The patch of target that this binder covers is a mix of strand and loop, rich in aromatic rings, with arginines and a glutamate set among them. The target is the von Hippel-Lindau disease tumour suppressor beta domain-containing protein from a Planctomycetaceae bacterium, and the binder is a nanobody. All structures and binding effects described here come from a model's predictions; none has been measured at the bench.

The target's sequence: MKWVPTGKTEPPKSRGGTATTIVFQNKSEQSVKLYWISYQGERRFYSELKSGKNHRQNTYSNAVWLVTDKDDKPLGHFITGGEEANAIIK

The nanobody we start from, our first template: EVQLVESGGGLVQAGGSLRLSCVASGISLKNNIVAWYRQPPGNERDWVATIFEDETDYADSVKGRFTVSRDNAKNTLYLQMNSLEPEDTATYYCWDFDDNIWGQGTLVTVSS

Computed backbone of the complex, before any changes:
């Protein structure tokens, strides 16, 4: 699954899609916060992920996940594909 | 003790309408992302509609014909299906995304 760093492309709004699973892997040196971006572009908090940890999250294709630092500054985002995948946070 | 139960399926002629219900127990649907999916006979489970708070989204094949809604007081998700076509024949499931819980399904058969 492709990591899209902040500043290159703004995260799109989520759309509905096929149910699947994503495994977030925090390979950065900081704790991060995971948000789902709603159909109107609002952030919904799901979990905090410490450096070096993994988090299995049910999701669906076209769901958009925003990753921030502990102060809610955006780091990047993922757009869920049609298949189960790893999402590597750098 | 935690479950979603669908009802309202049945046999209907093309052009008709049905309303499906999904009653949750042991969990609250308020503030959750909840959705309808359907599985046509011999096929994979397809997404139909999702609701989160007052936000909704629909598959293109049902847009304008189906309406998803929720009654938080009754802890119930609804799917109003209008202008039904034979291609809408499927088992319909509700899904609570946040708790990853599926209902058992309710069969809808649309005859020509």
């Amino acid at each position: 699954m492709k990591w899209v760093p902040t500043g290159k492309t703004e995260p799109p709004k989520s759309r509905g899609g096929t149910a699947t699973t994503i495994v977030f892997q925090n390979k950065s040196e900081q704790s991060v916060k995971l948000y789902w971006i709603s159909y109107q572009g609002e952030r919904r908090f799901y979990s905090e992920l410490k450096s070096g940890k993994n988090h299995r999250q049910n999701t669906y294709s076209n769901a958009v996940w925003l990753v921030t630092d502990k102060d809610d500054k955006p780091l990047g985002h993922f757009i869920t594909g049609g298949e189960e995948a790893n999402a590597i946070i750098k | 003790e935690v479950q979603l139960v669908e009802s309202g399926g049945g046999l209907v002629q093309a052009g008709g309408s049905l309303r499906l219900s999904c009653v949750a127990s042991g969990i609250s649907l308020k503030n959750n992302i909840v959705a309808w999916y359907r599985q046509p006979p011999g096929n994979e489970r397809d997404w139909v509609a999702t609701i989160f708070e007052d936000e909704t989204d629909y598959a293109d094949s049902v847009k304008g014909r189906f309406t998803v809604s929720r009654d938080n007081a009754k802890n119930t998700l609804y799917l109003q299906m209008n202008s039904l076509e034979p291609e809408d024949t499927a088992t319909y499931y509700c899904w609570d995304f946040d708790d990853n819980i599926w209902g058992q399904g309710t069969l809808v058969t649309v005859s020509s």

Residues are counted straight along each chain, not by an antibody numbering scheme. In the modelled complex, the nanobody's CDR2 lies along target residues Trp36 to Arg44. There Phe52 rests against Trp36, Ser38 and Arg44, Glu55 hydrogen-bonds to Ser38 and to the backbone of Tyr39 and Gln40, and Asp57 forms a salt bridge with Arg15. CDR3 covers the other side, where Phe97 sits among Tyr46, Asn58, Thr59, Tyr60 and Trp65, and Asp98 pairs with Arg44. CDR1 adds Ile33, against Trp36. Each variant below changes the current template, and only a predicted improvement replaces it.

Can you tell me whether glutamate 55 to methionine, in CDR2, improves or worsens binding to the target? Neither; it is predicted to be neutral, and the template stays. Glu55 makes hydrogen bonds to target Ser38, Tyr39 and Gln40, but its negative charge also sits near the target's Glu42. Met55 gives up those bonds and keeps only packing against the same three residues. Perhaps losing the bonds and losing the repulsion roughly cancel.

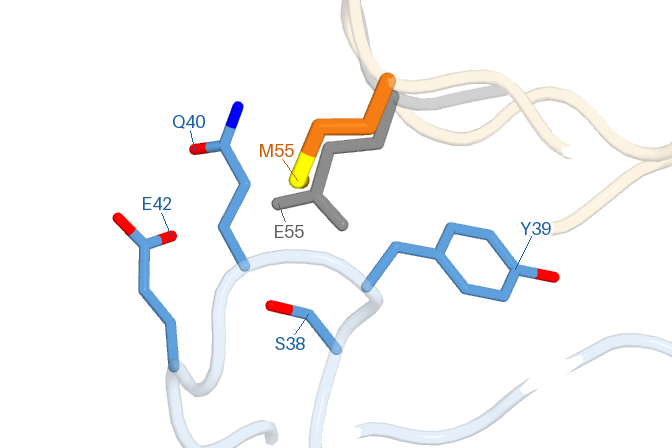
Glutamate 55 to methionine (old side chain gray, new one orange), with target residues Ser38, Tyr39, Gln40 and Glu42 in blue. The close-ups each come from a single predicted structure, whose polar contacts are dashed; the text counts only contacts that most of the models share.

Does phenylalanine 97 to methionine, in CDR3, disrupt the binder's association with the target? No, association is predicted to be promoted, and by a large margin, so this variant becomes the template. Phe97 touches target Tyr46, Asn58, Thr59, Tyr60 and Trp65, and its backbone hydrogen-bonds to Asn58. Met97 keeps the first four neighbours but loses Trp65 and the backbone bond. On contacts alone that looks like a loss, so they don't explain the gain. A flexible, nonpolar side chain may simply suit this aromatic pocket better than a rigid ring.

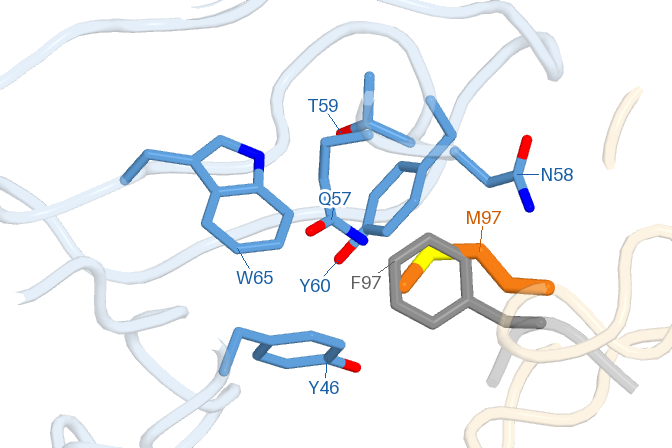
Phenylalanine 97 to methionine, with target residues Tyr46, Asn58, Thr59, Tyr60 and Trp65 among those drawn.

Explain what isoleucine 33 to valine in CDR1, together with aspartate 57 to glutamate in CDR2, does to the binding of the binder. The pair is predicted to impair it, plainly though not drastically, and the template stays. Val33 still rests against target Trp36, as Ile33 does. Glu57 keeps its contact with Tyr39 but loses the salt bridge to Arg15 and the hydrogen bond to the backbone of Gly16, while binder Tyr37 gains a bond to the backbone of Ala19. The lost salt bridge is a likely contributor, but the two mutations aren't separated here.

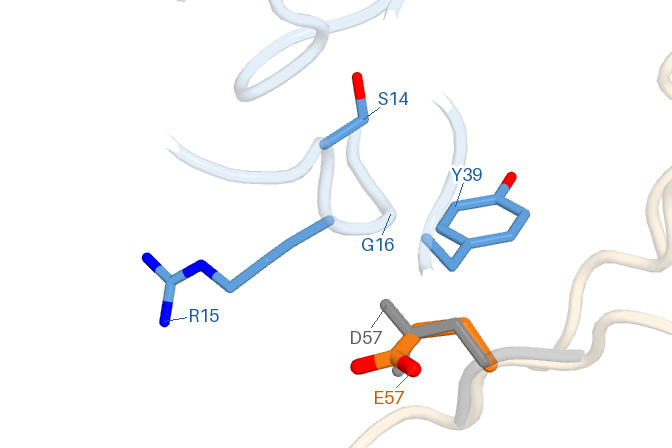
Aspartate 57 to glutamate, with target residues Ser14, Arg15, Gly16 and Tyr39.

How's binding affected by glutamate 55 to serine, aspartate 57 to glutamate and aspartate 98 to tyrosine, made together? Negatively, and severely, according to the prediction; the template is kept. The model finds no dependable placement for this variant, so there are no new contacts to compare. What's at stake is clear from the template: Glu55's bonds to Ser38, Tyr39 and Gln40, Asp57's salt bridge to Arg15, and, in CDR3, Asp98's salt bridge to Arg44 and hydrogen bond to Tyr46. Tyrosine can't replace a negative charge opposite Arg44, which may matter, but the blame can't be divided among the three.

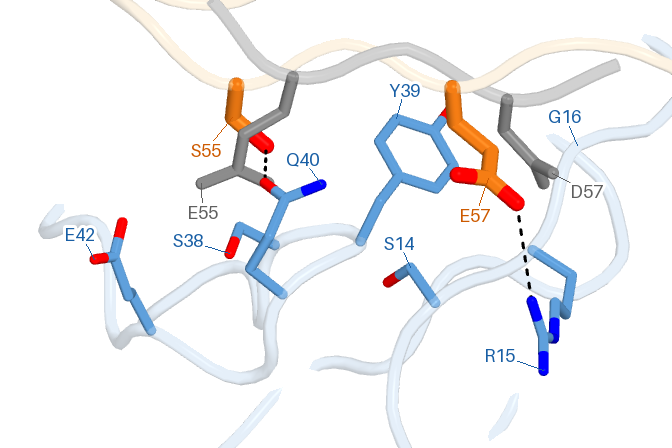
Glutamate 55 to serine and aspartate 57 to glutamate, with target residues Arg15, Gly16, Ser38, Tyr39, Gln40 and Glu42 among those drawn.

Can you tell me whether asparagine 32 to leucine in CDR1, with phenylalanine 52 to tyrosine and threonine in place of aspartate 57 in CDR2, improves or worsens binding to the target? The prediction is that it improves it, and the variant is the new template. Tyr52 holds on to Trp36 and Arg44 and now also meets Ser38. Residue 32 only grazes Arg44 either way. Thr57 gives up the salt bridge to Arg15 and the bond to Gly16, keeping just Tyr39, though binder Lys63 no longer crowds Arg15 with a like charge. Tyrosine's mix of ring and hydroxyl suits a surface that is both aromatic and polar, which may help, but no single mutation can claim the gain.

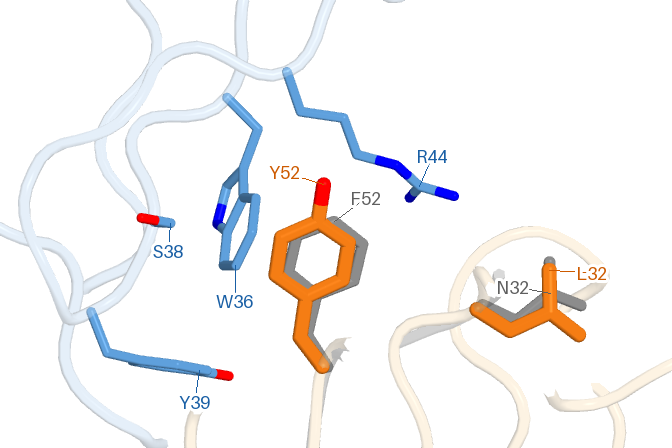
Phenylalanine 52 to tyrosine and asparagine 32 to leucine, with target residues Trp36, Ser38, Tyr39 and Arg44.

Does the set leucine 32 to asparagine, isoleucine 33 to serine and glutamate 55 to aspartate disrupt the binder's association with the target? Yes, association is predicted to be badly disrupted, and the template stands. No reliable pose emerges. In the template, Ile33 lies against target Trp36 and Arg44, and Glu55 bonds to Ser38, Tyr39 and Gln40. Serine is small and polar, a poor substitute for isoleucine beside a tryptophan, so it is one suspect. Aspartate's shorter side chain at 55 is another, and the variant can't tell them apart.

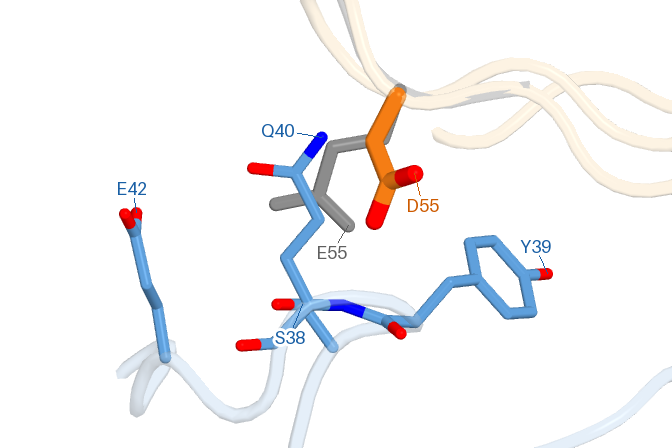
Glutamate 55 to aspartate, laid onto the earlier design's pose, with target residues Ser38, Tyr39, Gln40 and Glu42.

Explain what methionine 97 to arginine and asparagine 100 to glutamate, both in CDR3, do to the binding of the binder. They are predicted to impair it heavily, and the template is unchanged. Met97 nestles against target Tyr46, Thr59 and Tyr60, while Asn100 touches Asn58. The model offers no trustworthy arrangement for the replacements. Putting a charge where a nonpolar side chain meets aromatic rings is probably costly, though the share owed to Glu100 is unknown.

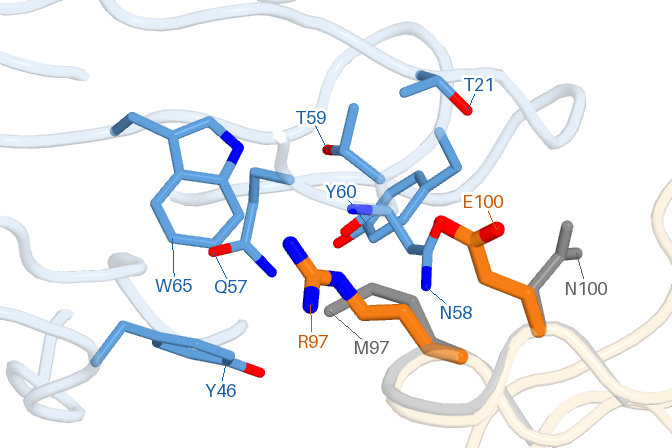
Methionine 97 to arginine and asparagine 100 to glutamate, laid onto the earlier design's pose, with target residues Tyr46, Asn58, Thr59, Tyr60 and Trp65 among those drawn.

How's binding affected by glutamate 55 to aspartate, threonine 57 to valine and aspartate 98 to tyrosine? Very negatively, the model predicts, and the template remains. Again there is no dependable pose to read. The template's Asp98 has a salt bridge to Arg44, a hydrogen bond to Tyr46 and a backbone bond to Asn58; Glu55 has its bonds along Ser38 to Gln40; Thr57 touches Tyr39. Removing the charge that faces Arg44 is a plausible cause, but all three changes are in play.

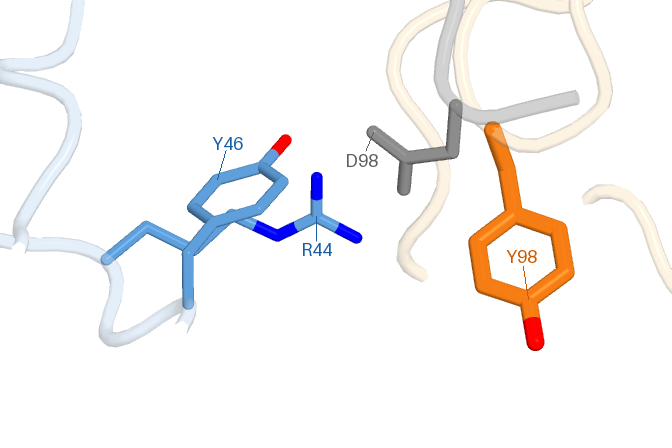
Aspartate 98 to tyrosine, laid onto the earlier design's pose, with target residues Arg44 and Tyr46.

Can you tell me whether threonine 57 to alanine, aspartate 98 to serine and asparagine 100 to tyrosine improve or worsen binding to the target? Together they are predicted to worsen it greatly, so the template holds. No clear pose is found. Ser98 is polar but uncharged, so it can't form the salt bridge that Asp98 makes with Arg44. That fits the drop, yet Thr57's contact with Tyr39 and Asn100's with Asn58 are altered too.

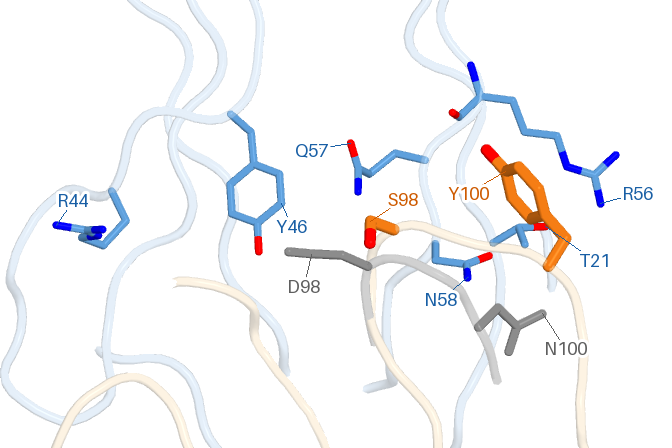
Aspartate 98 to serine and asparagine 100 to tyrosine, with target residues Arg44, Tyr46 and Asn58 among those drawn.

Does tyrosine 52 to glycine, a lone mutation in CDR2, disrupt the binder's association with the target? Yes, the predicted disruption is large, and the template stays put. Tyr52 leans on target Trp36, Ser38 and Arg44. Glycine has no side chain to do so, and the model no longer places the binder with any assurance. Because nothing else changes, the loss belongs to this position, most likely to the missing aromatic ring.

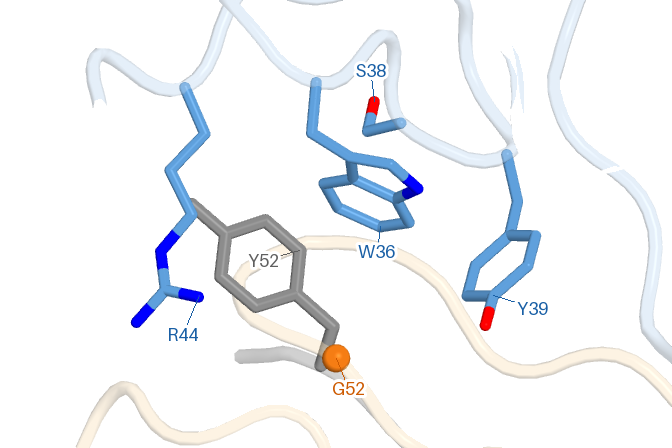
Tyrosine 52 to glycine, laid onto the earlier design's pose, with target residues Trp36, Ser38, Tyr39 and Arg44.

Explain what threonine 50 to glutamate and glutamate 55 to glutamine, both in CDR2, do to the binding of the binder. They are predicted to enhance it, and the variant takes over as template. Thr50 only touches target Tyr39; Glu50 hydrogen-bonds to Tyr39 and Tyr60 and packs against both. Gln55 keeps the bonds to Ser38, Tyr39 and Gln40, and adds one to Glu42. A neutral amide removes the repulsion Glu55 had with Glu42, a sensible reason for part of the gain, though the two mutations arrive together.

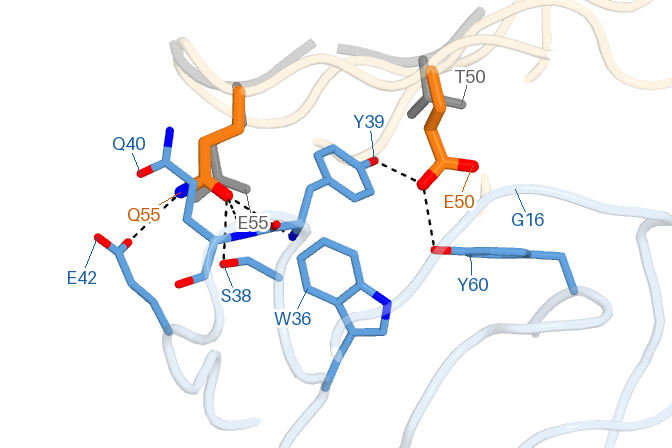
Glutamate 55 to glutamine and threonine 50 to glutamate, with target residues Ser38, Tyr39, Gln40, Glu42 and Tyr60 among those drawn.

How's binding affected by tyrosine 52 to arginine and aspartate 98 to glycine? Strongly for the worse, by prediction, and the template is retained. Tyr52 now touches Trp36, Ser38, Tyr39 and Arg44, and Asp98 still pairs with Arg44. The variant yields no pose worth trusting. It places a positive charge near Arg44 while removing the negative one that balances it, so repulsion is a reasonable inference, with the two effects inseparable.

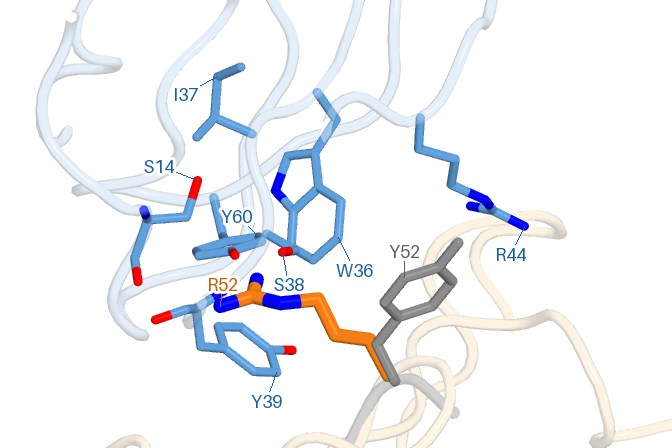
Tyrosine 52 to arginine, laid onto the earlier design's pose, with target residues Trp36, Ser38, Tyr39 and Arg44 among those drawn.

Can you tell me whether asparagine 31 to glycine in CDR1, glutamate 50 to tyrosine and threonine 57 to aspartate improve or worsen binding to the target? Neither; the set looks neutral in the prediction, and the template stays. Gly31 keeps the backbone hydrogen bond to Arg44, which doesn't depend on a side chain. Tyr50 trades Glu50's bonds to Tyr39 and Tyr60 for one to the backbone of Gly17, still packing on both tyrosines. Asp57 regains the salt bridge to Arg15 and the bond to Gly16. Elsewhere, Met97 loses Trp65 and Trp102 loses Ala19, so gains and losses may offset.

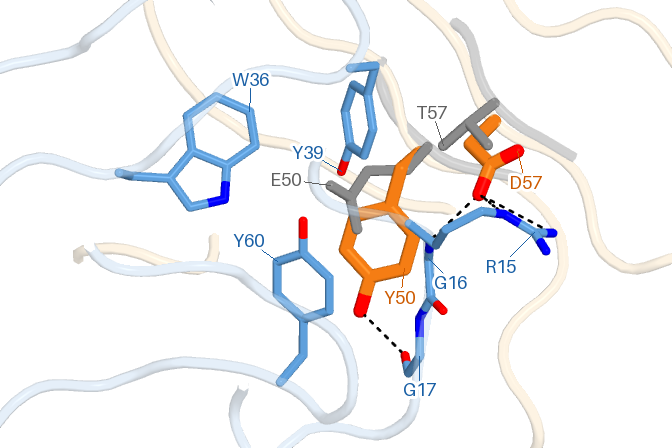
Glutamate 50 to tyrosine and threonine 57 to aspartate, with target residues Arg15, Gly16, Gly17, Tyr39 and Tyr60 among those drawn.

Does glutamate 50 to isoleucine with threonine 57 to tyrosine disrupt the binder's association with the target? Yes, association is predicted to be sharply disrupted, and the template is kept. Here the contacts can be seen. Ile50 still packs against Tyr39 and Tyr60, and reaches Gly16, but it can't make Glu50's hydrogen bonds. Tyr57 adds Arg15 and Gly16 to Thr57's Tyr39. Meanwhile Ile33 loses Arg44 and Tyr52 loses Tyr39. The lost polar bonds may contribute; more packing at these two positions evidently doesn't make up the difference.

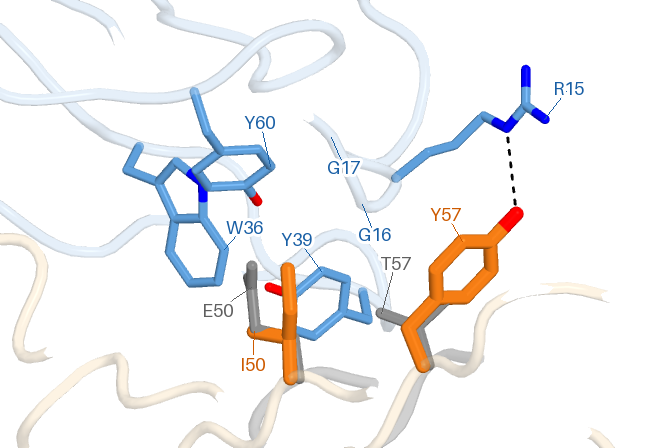
Glutamate 50 to isoleucine and threonine 57 to tyrosine, with target residues Arg15, Gly16, Tyr39 and Tyr60 among those drawn.

Explain what threonine 57 to serine, on its own, does to the binding of the binder. It is predicted to impair binding severely, so the template doesn't change. Yet Ser57 touches Tyr39 just as Thr57 does, and no other contact shifts. Serine lacks threonine's methyl group, a small nonpolar loss, but that hardly accounts for so large a drop. The contacts leave this one unexplained.

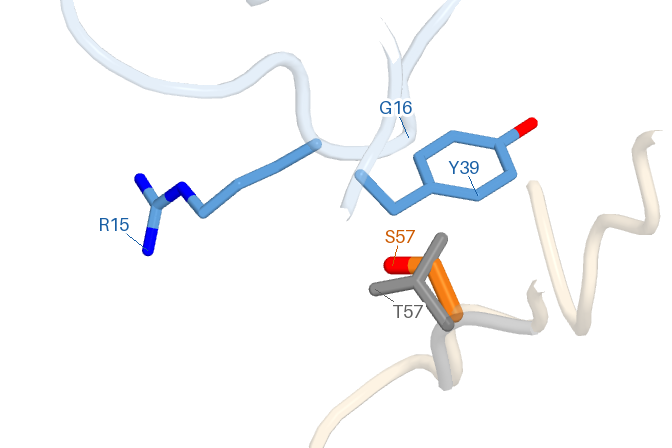
Threonine 57 to serine, with target residues Arg15, Gly16 and Tyr39.

How's binding affected by isoleucine 33 to threonine, tyrosine 52 to glutamine and threonine 57 to glutamate? Badly, the model predicts, and the template survives. No dependable pose appears. Ile33 and Tyr52 both lie against target Trp36 and Arg44, and both give way to more polar, non-aromatic side chains. Weaker nonpolar contact with the tryptophan is a fair guess at the cause, with Glu57's part unresolved.

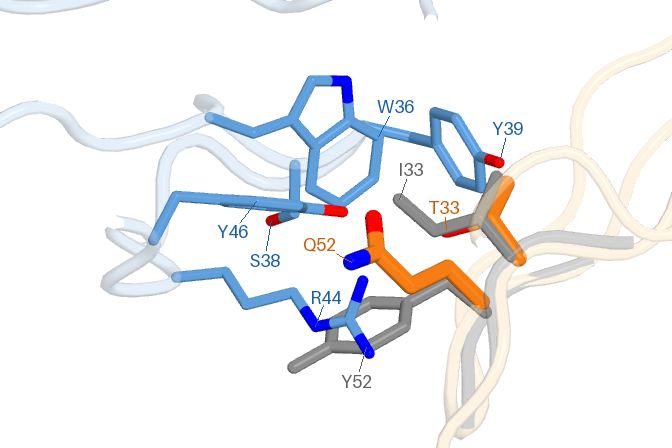
Tyrosine 52 to glutamine and isoleucine 33 to threonine, laid onto the earlier design's pose, with target residues Trp36, Ser38, Tyr39 and Arg44 among those drawn.

So the overall best is the template that gained Glu50 and Gln55, predicted to bind far better than the starting nanobody. It also carries Leu32, Tyr52, Thr57 and Met97.

The final design: EVQLVESGGGLVQAGGSLRLSCVASGISLKNLIVAWYRQPPGNERDWVAEIYEDQTTYADSVKGRFTVSRDNAKNTLYLQMNSLEPEDTATYYCWDMDDNIWGQGTLVTVSS

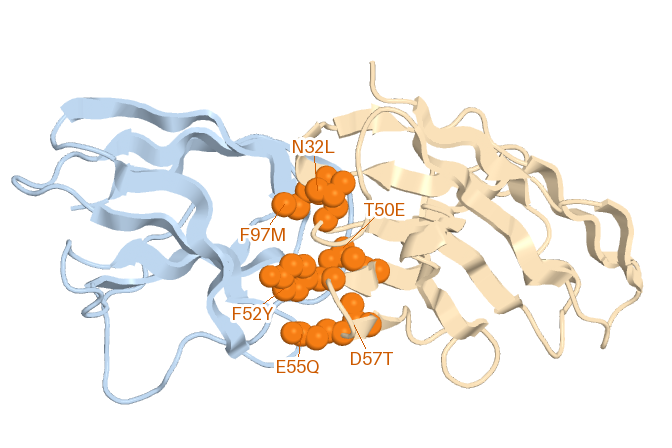
The whole final complex, target pale blue and binder pale orange, with the side chains that differ from the start as orange spheres.

What, then, does this target want from a binder? The predictions favor an aromatic side chain at position 52, against Trp36 and Arg44: glycine alone is costly there, and arginine and glutamine appear only in failing sets. Position 33 seems to want a bulky nonpolar neighbour for Trp36, since valine, serine and threonine all sit in variants that lose ground, though never alone. At 97, the aromatic pocket favors methionine over phenylalanine, and a charge there looks risky. At 98, keep the aspartate that pairs with Arg44; every set that replaces it falls far, although always in company. Position 55 does well with a neutral side chain that can hydrogen-bond beside Glu42, while methionine is tolerated in the starting design. Position 50 suits a side chain that can bond as well as pack, as glutamate does and tyrosine may. Position 57 is the puzzle: threonine is favored, serine alone fails, and aspartate is tolerated within a neutral set, so change it with care. Avoid, above all, stripping the ring from 52 or setting positive charge near Arg44.